The target was the hypervirulence associated protein TUDOR domain-containing protein, or possibly one domain of it.

Target sequence (residues cited without a prefix): MTDGEKSLKKGDKVTWRSHGEDVHGTVQQKITKRTEAAGRTVAASPDDPQYRVKSDKSGRDAVHKPGALRHD

Starting antibody Fv (heavy chain H: and light chain L:, each numbered sequentially): VH: EVKLDETGGGLVQPGRPMKLSCVASGFTFSKQLMNWVRQSPEKGLEWVAQITTEIDDYETYYSDSVKGRFTISRDDSKSSVYLQMNNLRAEDMGIYYCTSDGLNDEYWGQGTLVTVSA VL: DVVMTQTPLSLPVSLGDQASISCRSSQSLLDDLGITFLHWYLQKPGQSPKLLIYKVSNRFSGVPDRFSGSGSGTDFTLKISRVEAEDLGVYFCSQLLELPITFGGGTKLEIK

Predicted structure:
């Protein structure tokens, strides 16, 4: 049922890498279909979900696969 | 000015392979999803395959009719997308287009004809 | 798979007429962020399809304002307010929300 990490949900605190730095933020949404977010097309599916996350500091959105997100 | 230029089509016998190429210019190729779409009189427009970009780990997707036989790939340094077609069948016949898929745009090449005949 | 149903199959018109083409999807094309992934294309004789309208109602660059798209959910319409000779060809709708990407069967706009 779960991927290689515990399931992420809206409100979870996470950390990811951006431009060589750790960014701290909050999960906004699980994405399981094609959409557009963070300035790009997000090629997600039910088998390959991604997560929209928001930087706590900048407020900017990013979209990452679960393996790129570390739960805080 | 955007250009997508497909090559590699032609006449091929059933069961044989063929490789299509598409060279792109006029947009940031590495940032766009690329598709192959084919057109035949019998089935109309039919999506064949998609390849994503670096941020999505270059994942590939295929229609059920071509899974296991066709392979899409890309080379961002050459602004090119490819379709390796193995074990071609009569139902694979048609004009093959490469397409780019952006936020507010989508471009189609002129197409390359694939004829499958004994 | 999302089935796209286009009507009519053939649309004979006189130059200057208004034309209207319908496209219906078997399920909603609205994504989780409020974007509806329905595009329209025109394939002129001897040419490849070219993007005409994206995301229901946005005219692609260079497309005249006599073309308009509308609709929501599963029902979509393309209108041409005054048909010109350059508008003749086959019109397709497509959904890009889910793989496989699927297309309507086409509507041939032709002079009666």
């Amino acid at each position: 049922m779960t991927d290689g990490e515990k399931s992420l949900k809206k409100g979870d605190k996470v950390t990811w890498r951006s431009h060589g730095e750790d960014v701290h933020g909050t999960v906004q949404q699980k994405i399981t279909k094609r959409t557009e977010a963070a300035g790009r097309t997000v090629a997600a599916s039910p088998d390959d979900p991604q997560y929209r996350v928001k930087s706590d500091k900048s407020g900017r959105d990013a979209v990452h696969k679960p393996g790129a997100l570390r739960h805080d | 000015e955007v250009k997508l230029d497909e090559t590699g089509g032609g006449l091929v016998q059933p069961g044989r392979p063929m490789k299509l190429s598409c060279v792109a210019s006029g947009f940031t190729f590495s940032k766009q999803l690329m598709n192959w779409v084919r057109q035949s009189p019998e089935k109309g427009l039919e999506w064949v395959a998609q390849i994503t970009t670096e941020i999505d780990d270059y994942e590939t997707y295929y229609s059920d009719s071509v899974k296991g036989r066709f392979t899409i790939s890309r080379d961002d340094s050459k602004s090119s997308v490819y379709l390796q077609m193995n074990n071609l069948r009569a139902e694979d016949m048609g004009i093959y287009y490469c397409t780019s898929d952006g936020l507010n745009d989508e471009y189609w090449g002129q197409g390359t004809l694939v004829t499958v005949s004994a | 798979d999302v089935v796209m149903t286009q009507t009519p199959l053939s649309l004979p018109v006189s130059l200057g007429d208004q034309a209207s083409i319908s496209c219906r999807s078997s399920q909603s094309l609205l994504d989780d962020l409020g974007i509806t992934f329905l595009h329209w294309y025109l394939q002129k004789p001897g040419q490849s399809p070219k993007l005409l309208i994206y995301k229901v109602s946005n005219r692609f660059s260079g497309v005249p304002d006599r073309f308009s798209g509308s609709g929501s959910g599963t029902d979509f319409t393309l209108k041409i307010s005054r048909v010109e000779a350059e508008d003749l060809g086959v019109y397709f709708c497509s959904q890009l929300l889910e793989l496989p990407i699927t297309f309507g069967g086409g509507t041939k706009l032709e002079i009666k």

All structures and effects on binding described here were predicted by computation, and none was measured.

The first design, L:F37N/L:L96M/L:L97M, was strongly disfavored by the calculation. In the starting Fv, which served as the baseline, L:Phe37 of CDR-L1 lay against Arg34, Thr35 and Glu36, while L:Leu96 and L:Leu97 of CDR-L3 met Arg34 and Lys33, respectively. The mutant could not be placed reliably on the target. Exchanging a broad aromatic ring for a small amide may have removed important packing, although the methionines could also have contributed.

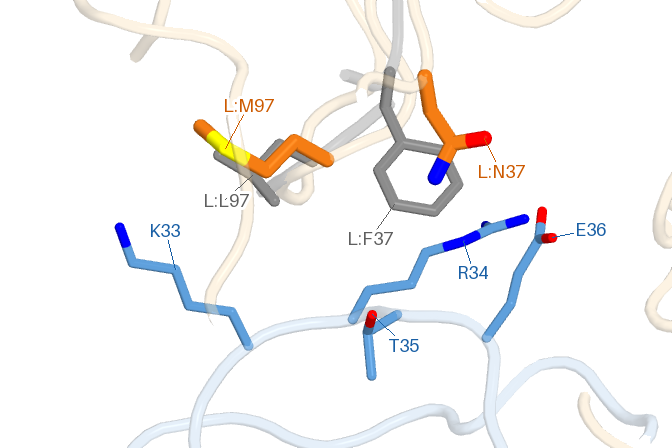
L:F37N and L:L97M beside Lys33, Arg34, Thr35 and Glu36, with old side chains in gray, new ones in orange and target residues in blue. The close-ups each come from a single predicted structure, whose polar contacts are dashed; some don't hold up in repeat predictions, and the text doesn't count them.

With H:D101F/L:L33E, the modelled interface deteriorated sharply, and no dependable binding mode emerged. H:Asp101 in CDR-H3 had formed a salt bridge with Arg34, which phenylalanine cannot make. L:Leu33 had rested on Gln29 and Thr35, where glutamate would put a charge in place of a nonpolar contact. Either change could have been responsible.

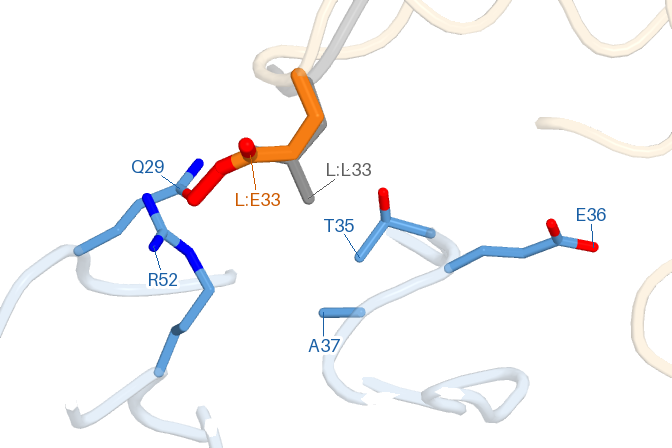
L:L33E with Gln29, Thr35, Glu36, Ala37 and Arg52.

The calculation favored L:D32Q, which became the baseline. L:Asp32 in CDR-L1 had only grazed Gln29, Lys30 and Thr32. The glutamine hydrogen-bonded to the backbone of Lys30, Thr32 and Lys33 and to the Thr32 side chain, lay against Ile31, and bonded to Gln29 through its own backbone. Glutamine is longer than aspartate and can donate as well as accept hydrogen bonds, which probably suited this stretch of exposed main chain.

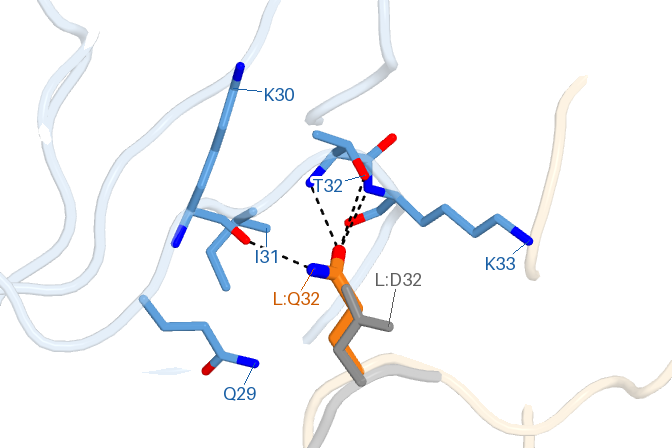
L:D32Q with the target segment from Gln29 to Lys33.

H:I55L/H:L103F was disfavored relative to the new baseline. At H:55 in CDR-H2, leucine touched Arg40 as isoleucine had. At H:103 in CDR-H3, phenylalanine kept the leucine's contacts with Glu36 and Arg40 and also reached Gly39. These contacts offered no clear reason for the setback.

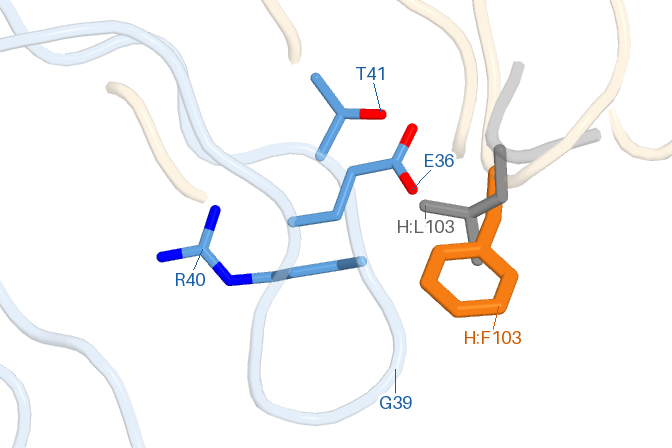
H:L103F with Glu36, Gly39, Arg40 and Thr41.

The modelled interface improved with H:I55P/L:D31S, and both mutations were carried forward. H:Pro55 still lay against Arg40, and L:Ser31 preserved the aspartate's hydrogen bond and packing with Thr35. The gains appeared elsewhere, as H:Asp56 settled against Ala43 and L:Leu97 formed a main-chain hydrogen bond with the backbone of Arg34. Proline may have stiffened CDR-H2, and serine may have relieved repulsion from nearby Glu36, but their effects were not separated.

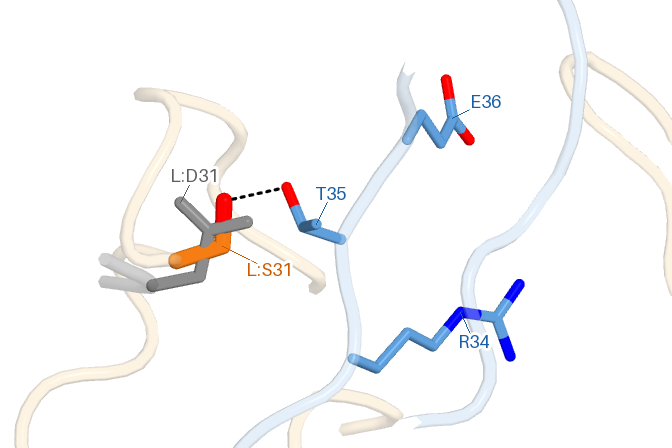
L:D31S with Arg34, Thr35 and Glu36.

The next design, H:P55I/L:Q32D/L:L33S, was disfavored by the calculation. H:Ile55 retained contact with Arg40, but L:Asp32 merely rested on Gln29, without the glutamine's hydrogen bonds. L:Ser33 hydrogen-bonded to Thr35, whereas the leucine had by then been lying against Thr35 and Arg52. H:Leu33 also lost Thr41, and H:Asp56 lost Ala43. The result was consistent with the value of L:Gln32, though it did not isolate that residue.

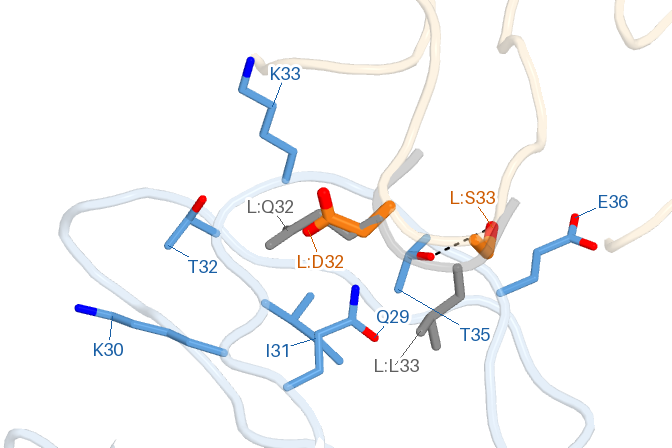
L:Q32D and L:L33S with Gln29 to Lys33, Thr35 and Glu36.

Introducing H:D101W caused the modelled interface to deteriorate. The salt bridge with Arg34 disappeared, and the tryptophan found no lasting partner. Arg34 gained a hydrogen bond from H:Gln50 and contact with L:Leu99 but parted from L:Phe37 and L:Leu96, while H:Tyr61 lost its hydrogen bond to Asp48. The aspartate thus seemed both to balance the arginine's charge and to hold it against the light chain.

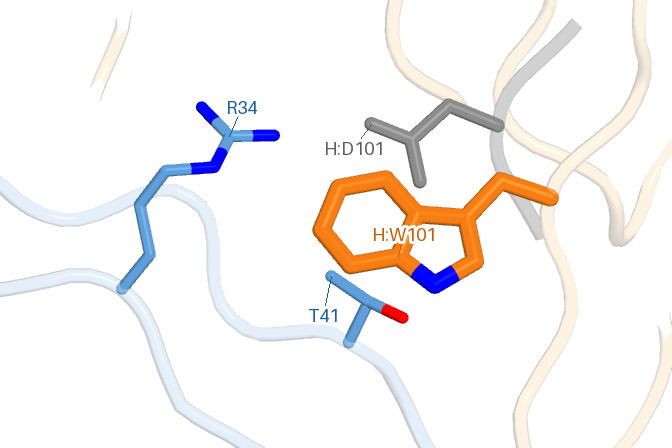
H:D101W with Arg34 and Thr41.

Tested alone, H:L103F was disfavored. Leucine in this baseline touched Glu36, Gly39 and Arg40, and phenylalanine kept only Glu36 and Arg40. Because the ring had reached Gly39 in the earlier disfavored design, that lost contact was an unconvincing explanation. A rigid aromatic group may simply have fitted less well than leucine.

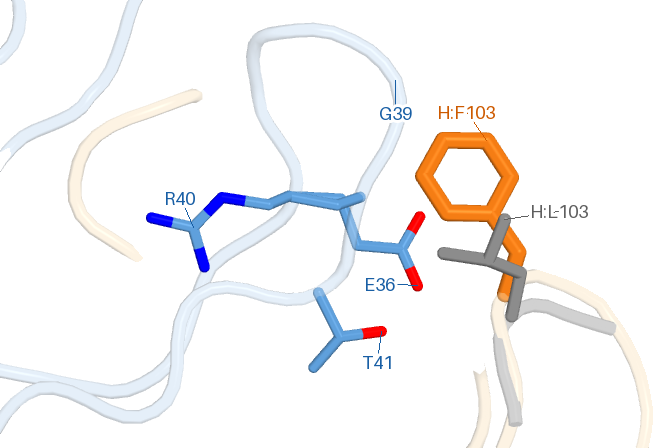
H:L103F with the neighboring Glu36, Gly39, Arg40 and Thr41.

A large deterioration of the modelled interface followed H:D56S/H:G102N/H:L103I. H:Asp56 in CDR-H2 had made a salt bridge with Arg40, touched Ala43, and hydrogen-bonded to the Ala43 backbone, to Gln50 and, through its own backbone, to Lys65. Serine managed only a hydrogen bond to Arg40. H:Asn102 bonded to Thr41, which the glycine had scarcely reached, and H:Ile103 kept the leucine's contacts while adding a backbone bond to Thr41. However, H:Asp57 lost its salt bridge with Lys65, and L:Ser31 left Thr35. Disruption of the acidic CDR-H2 network was the likeliest cause.

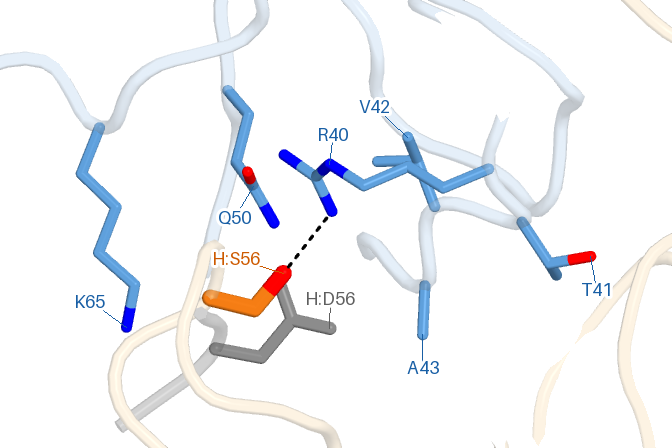
H:D56S with Arg40, Thr41, Val42, Ala43, Gln50 and Lys65.

H:E59D/L:L97V/L:I101L was favored by the calculation and became the baseline. H:Glu59 had paired with Lys65 but sat close to the similarly charged Asp48. The shorter aspartate kept the salt bridge without that proximity, plausibly easing repulsion. L:Val97 retained the leucine's contacts with Lys33 and the Arg34 backbone, and neither residue at L:101 engaged the target steadily. In CDR-L1, L:Ser31 moved from Thr35 to the Arg34 backbone, L:Gln32 gained a backbone bond to Thr35, and L:Leu33 lost contact with that threonine. No one mutation could be credited.

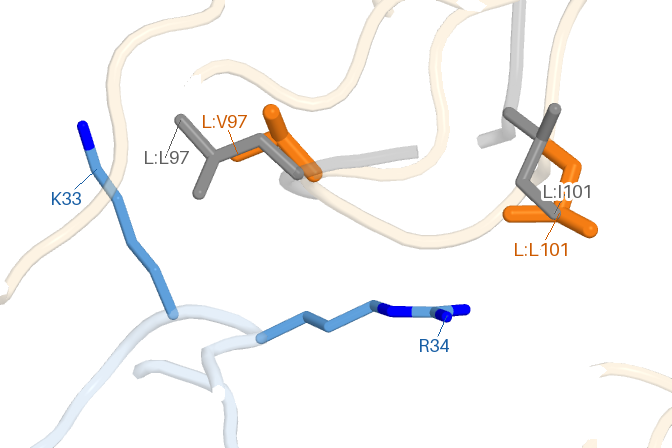
L:L97V and L:I101L with Lys33 and Arg34.

The calculation weighed heavily against H:G102P/H:L103V/L:L33I, whose position on the target was uncertain. H:Gly102 had lightly brushed Arg34, Glu36 and Thr41, H:Leu103 had lain against Glu36 and Arg40, and L:Leu33 against Arg52. Proline may have forced CDR-H3 out of a conformation open to glycine, while the beta-branched replacements may have fitted poorly where leucines had been.

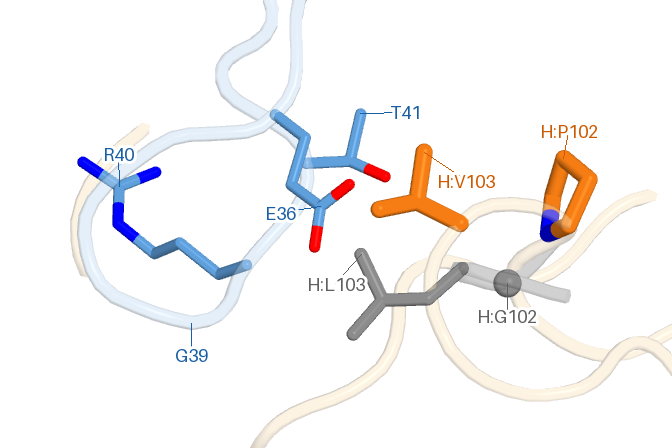
H:L103V and H:G102P with Glu36, Gly39, Arg40 and Thr41.

H:L33R/L:S31G/L:L96G was also strongly disfavored, and it yielded no trustworthy complex. H:Leu33 in CDR-H1 had contacted Thr41, L:Ser31 had bonded to the Arg34 backbone, and L:Leu96 had supported the same arginine. The glycines removed side chains from around Arg34, and the new arginine brought positive charge toward an already basic surface. Any of these changes might have been harmful.

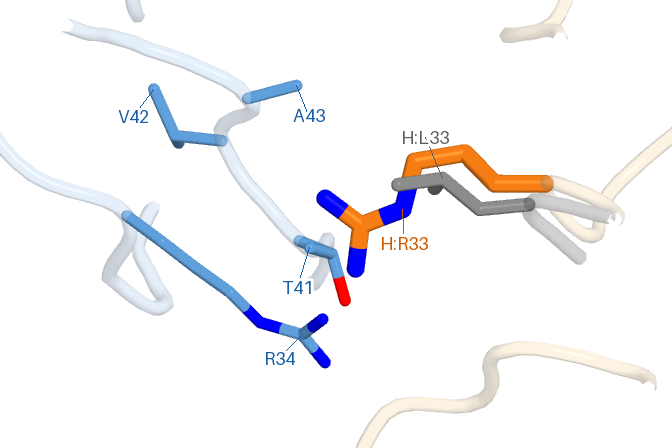
H:L33R laid onto the baseline pose, with Arg34, Thr41, Val42 and Ala43.

The single mutation L:S31K made the modelled interface deteriorate markedly. Lysine lost the serine's hydrogen bond to the Arg34 backbone and made no persistent contact of its own. The adjacent L:Gln32 lost its contact with Ile31 and its bonds to the Lys33 backbone and Thr35. A salt bridge regained between L:Glu98 and Lys33 did not compensate. A long, positive side chain near Lys33 and Arg34 probably displaced this part of CDR-L1.

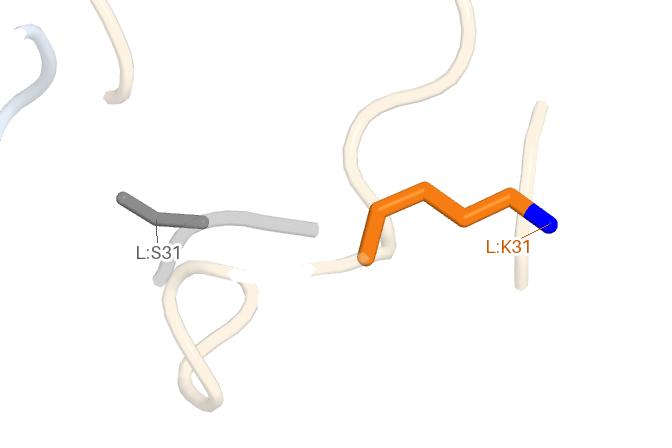
L:S31K with the old binder laid onto the new pose, where no target residue is close enough to be drawn.

For H:T52W/H:L103Y/L:V97E, the modelled interface deteriorated severely, leaving no credible arrangement to inspect. H:Thr52 had only skimmed Ala43, H:Leu103 had met Glu36 and Arg40, and L:Val97 had engaged Lys33 and the Arg34 backbone. The large rings may have crowded the heavy-chain side of the interface, although the glutamate could not be excluded as a cause.

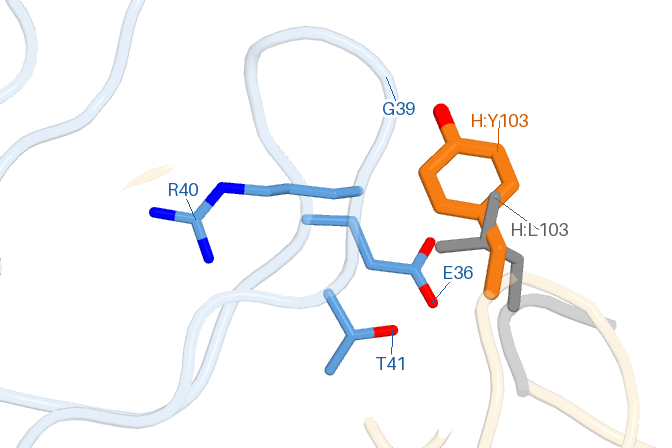
H:L103Y with Glu36, Gly39, Arg40 and Thr41.

L:V97D was disfavored by the calculation. Aspartate formed a salt bridge with Lys33, but gave up the valine's packing there and its main-chain bond with Arg34. L:Ser31 lost the Arg34 backbone as well. L:Gln32 exchanged its bond to Thr35 for one to Thr32, and L:Leu33 shifted from Arg52 to Thr35. Nonpolar contact and backbone pairing appeared to be worth more here than an added charge pair.

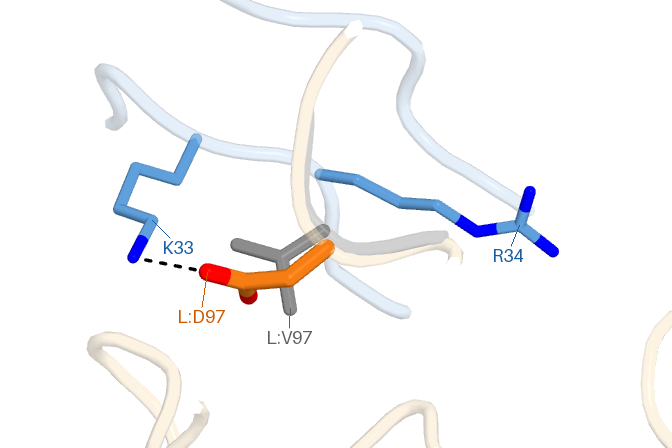
L:V97D with Lys33 and Arg34.

An improvement in the modelled interface came with H:T53N/L:G34D, which was adopted as the baseline. Neither H:53 in CDR-H2 nor L:34 in CDR-L1 touched the target consistently, before or after mutation, so the contacts did not explain the gain. An indirect effect on loop shape or overall charge was possible.

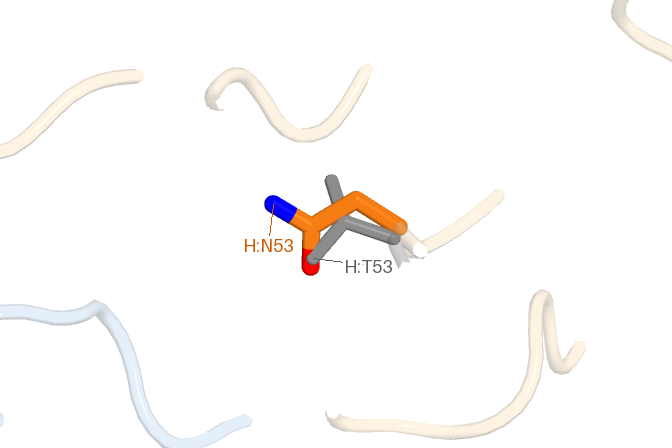
H:T53N, with no target residue close enough to be drawn.

H:L33F/L:V97A was disfavored. H:Phe33 kept the leucine's contact with Thr41 and extended to Ala43, and L:Leu30 gained a backbone bond to Lys33. L:Ala97, however, lost the valine's packing against Lys33 and its main-chain bond with Arg34, which it now only grazed. Alanine may have been too small for the site, though the phenylalanine was not tested separately.

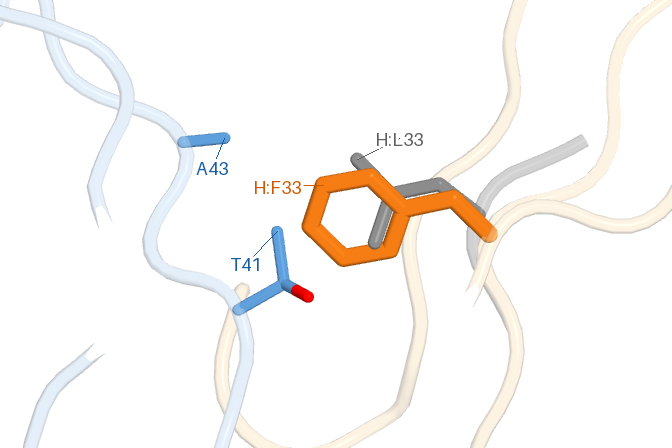
H:L33F with Thr41 and Ala43.

The best design overall therefore carried H:T53N/H:I55P/H:E59D and L:D31S/L:D32Q/L:G34D/L:L97V/L:I101L. The calculation strongly favored it over the starting Fv, and its interface was predicted with confidence.

Final sequence: VH: EVKLDETGGGLVQPGRPMKLSCVASGFTFSKQLMNWVRQSPEKGLEWVAQITNEPDDYDTYYSDSVKGRFTISRDDSKSSVYLQMNNLRAEDMGIYYCTSDGLNDEYWGQGTLVTVSA VL: DVVMTQTPLSLPVSLGDQASISCRSSQSLLSQLDITFLHWYLQKPGQSPKLLIYKVSNRFSGVPDRFSGSGSGTDFTLKISRVEAEDLGVYFCSQLVELPLTFGGGTKLEIK

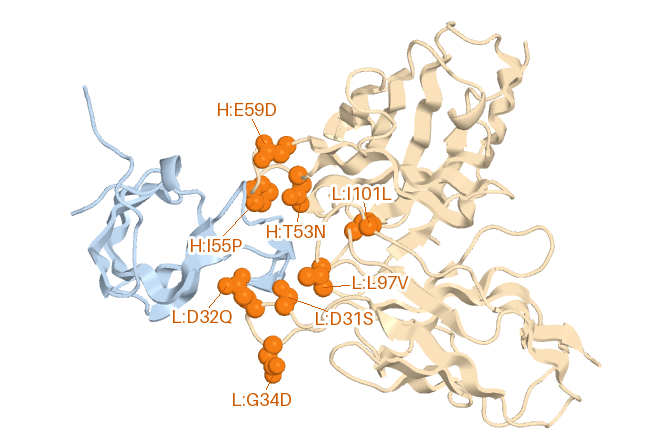
The whole final complex, with the target in pale blue, the binder in pale orange and side chains that differ from the start as orange spheres.

Taken together, the predictions favored short acidic side chains on the heavy chain facing the target's basic residues: H:Asp56 at Arg40, H:Asp57 and H:Asp59 at Lys65, and H:Asp101 at Arg34. Alongside them, H:Pro55 met Arg40, H:Tyr61 bonded to Asp48, and the leucines at H:33 and H:103 covered Thr41 and the Glu36 and Arg40 side chains, respectively. On the light chain, the predictions favored neutral hydrogen-bonding residues that could reach the backbone from Lys30 to Arg34, with a small serine at L:31 and, most clearly, glutamine at L:32. Nonpolar support came from L:Leu33, L:Ile35, L:Phe37, L:Leu96 and L:Val97, while L:Lys55 paired with Glu36.

The predictions argued against aromatic bulk at H:101 or H:103, lysine at L:31, and trading the nonpolar residue at L:97 for an acid. Designs that removed the charge at H:56, replaced H:Gly102, or shrank L:Phe37, L:Leu96 or L:Val97 also fared poorly, although each of those changes was made together with others. Added contacts were generally not favored when they came at the expense of the established salt bridges and backbone hydrogen bonds.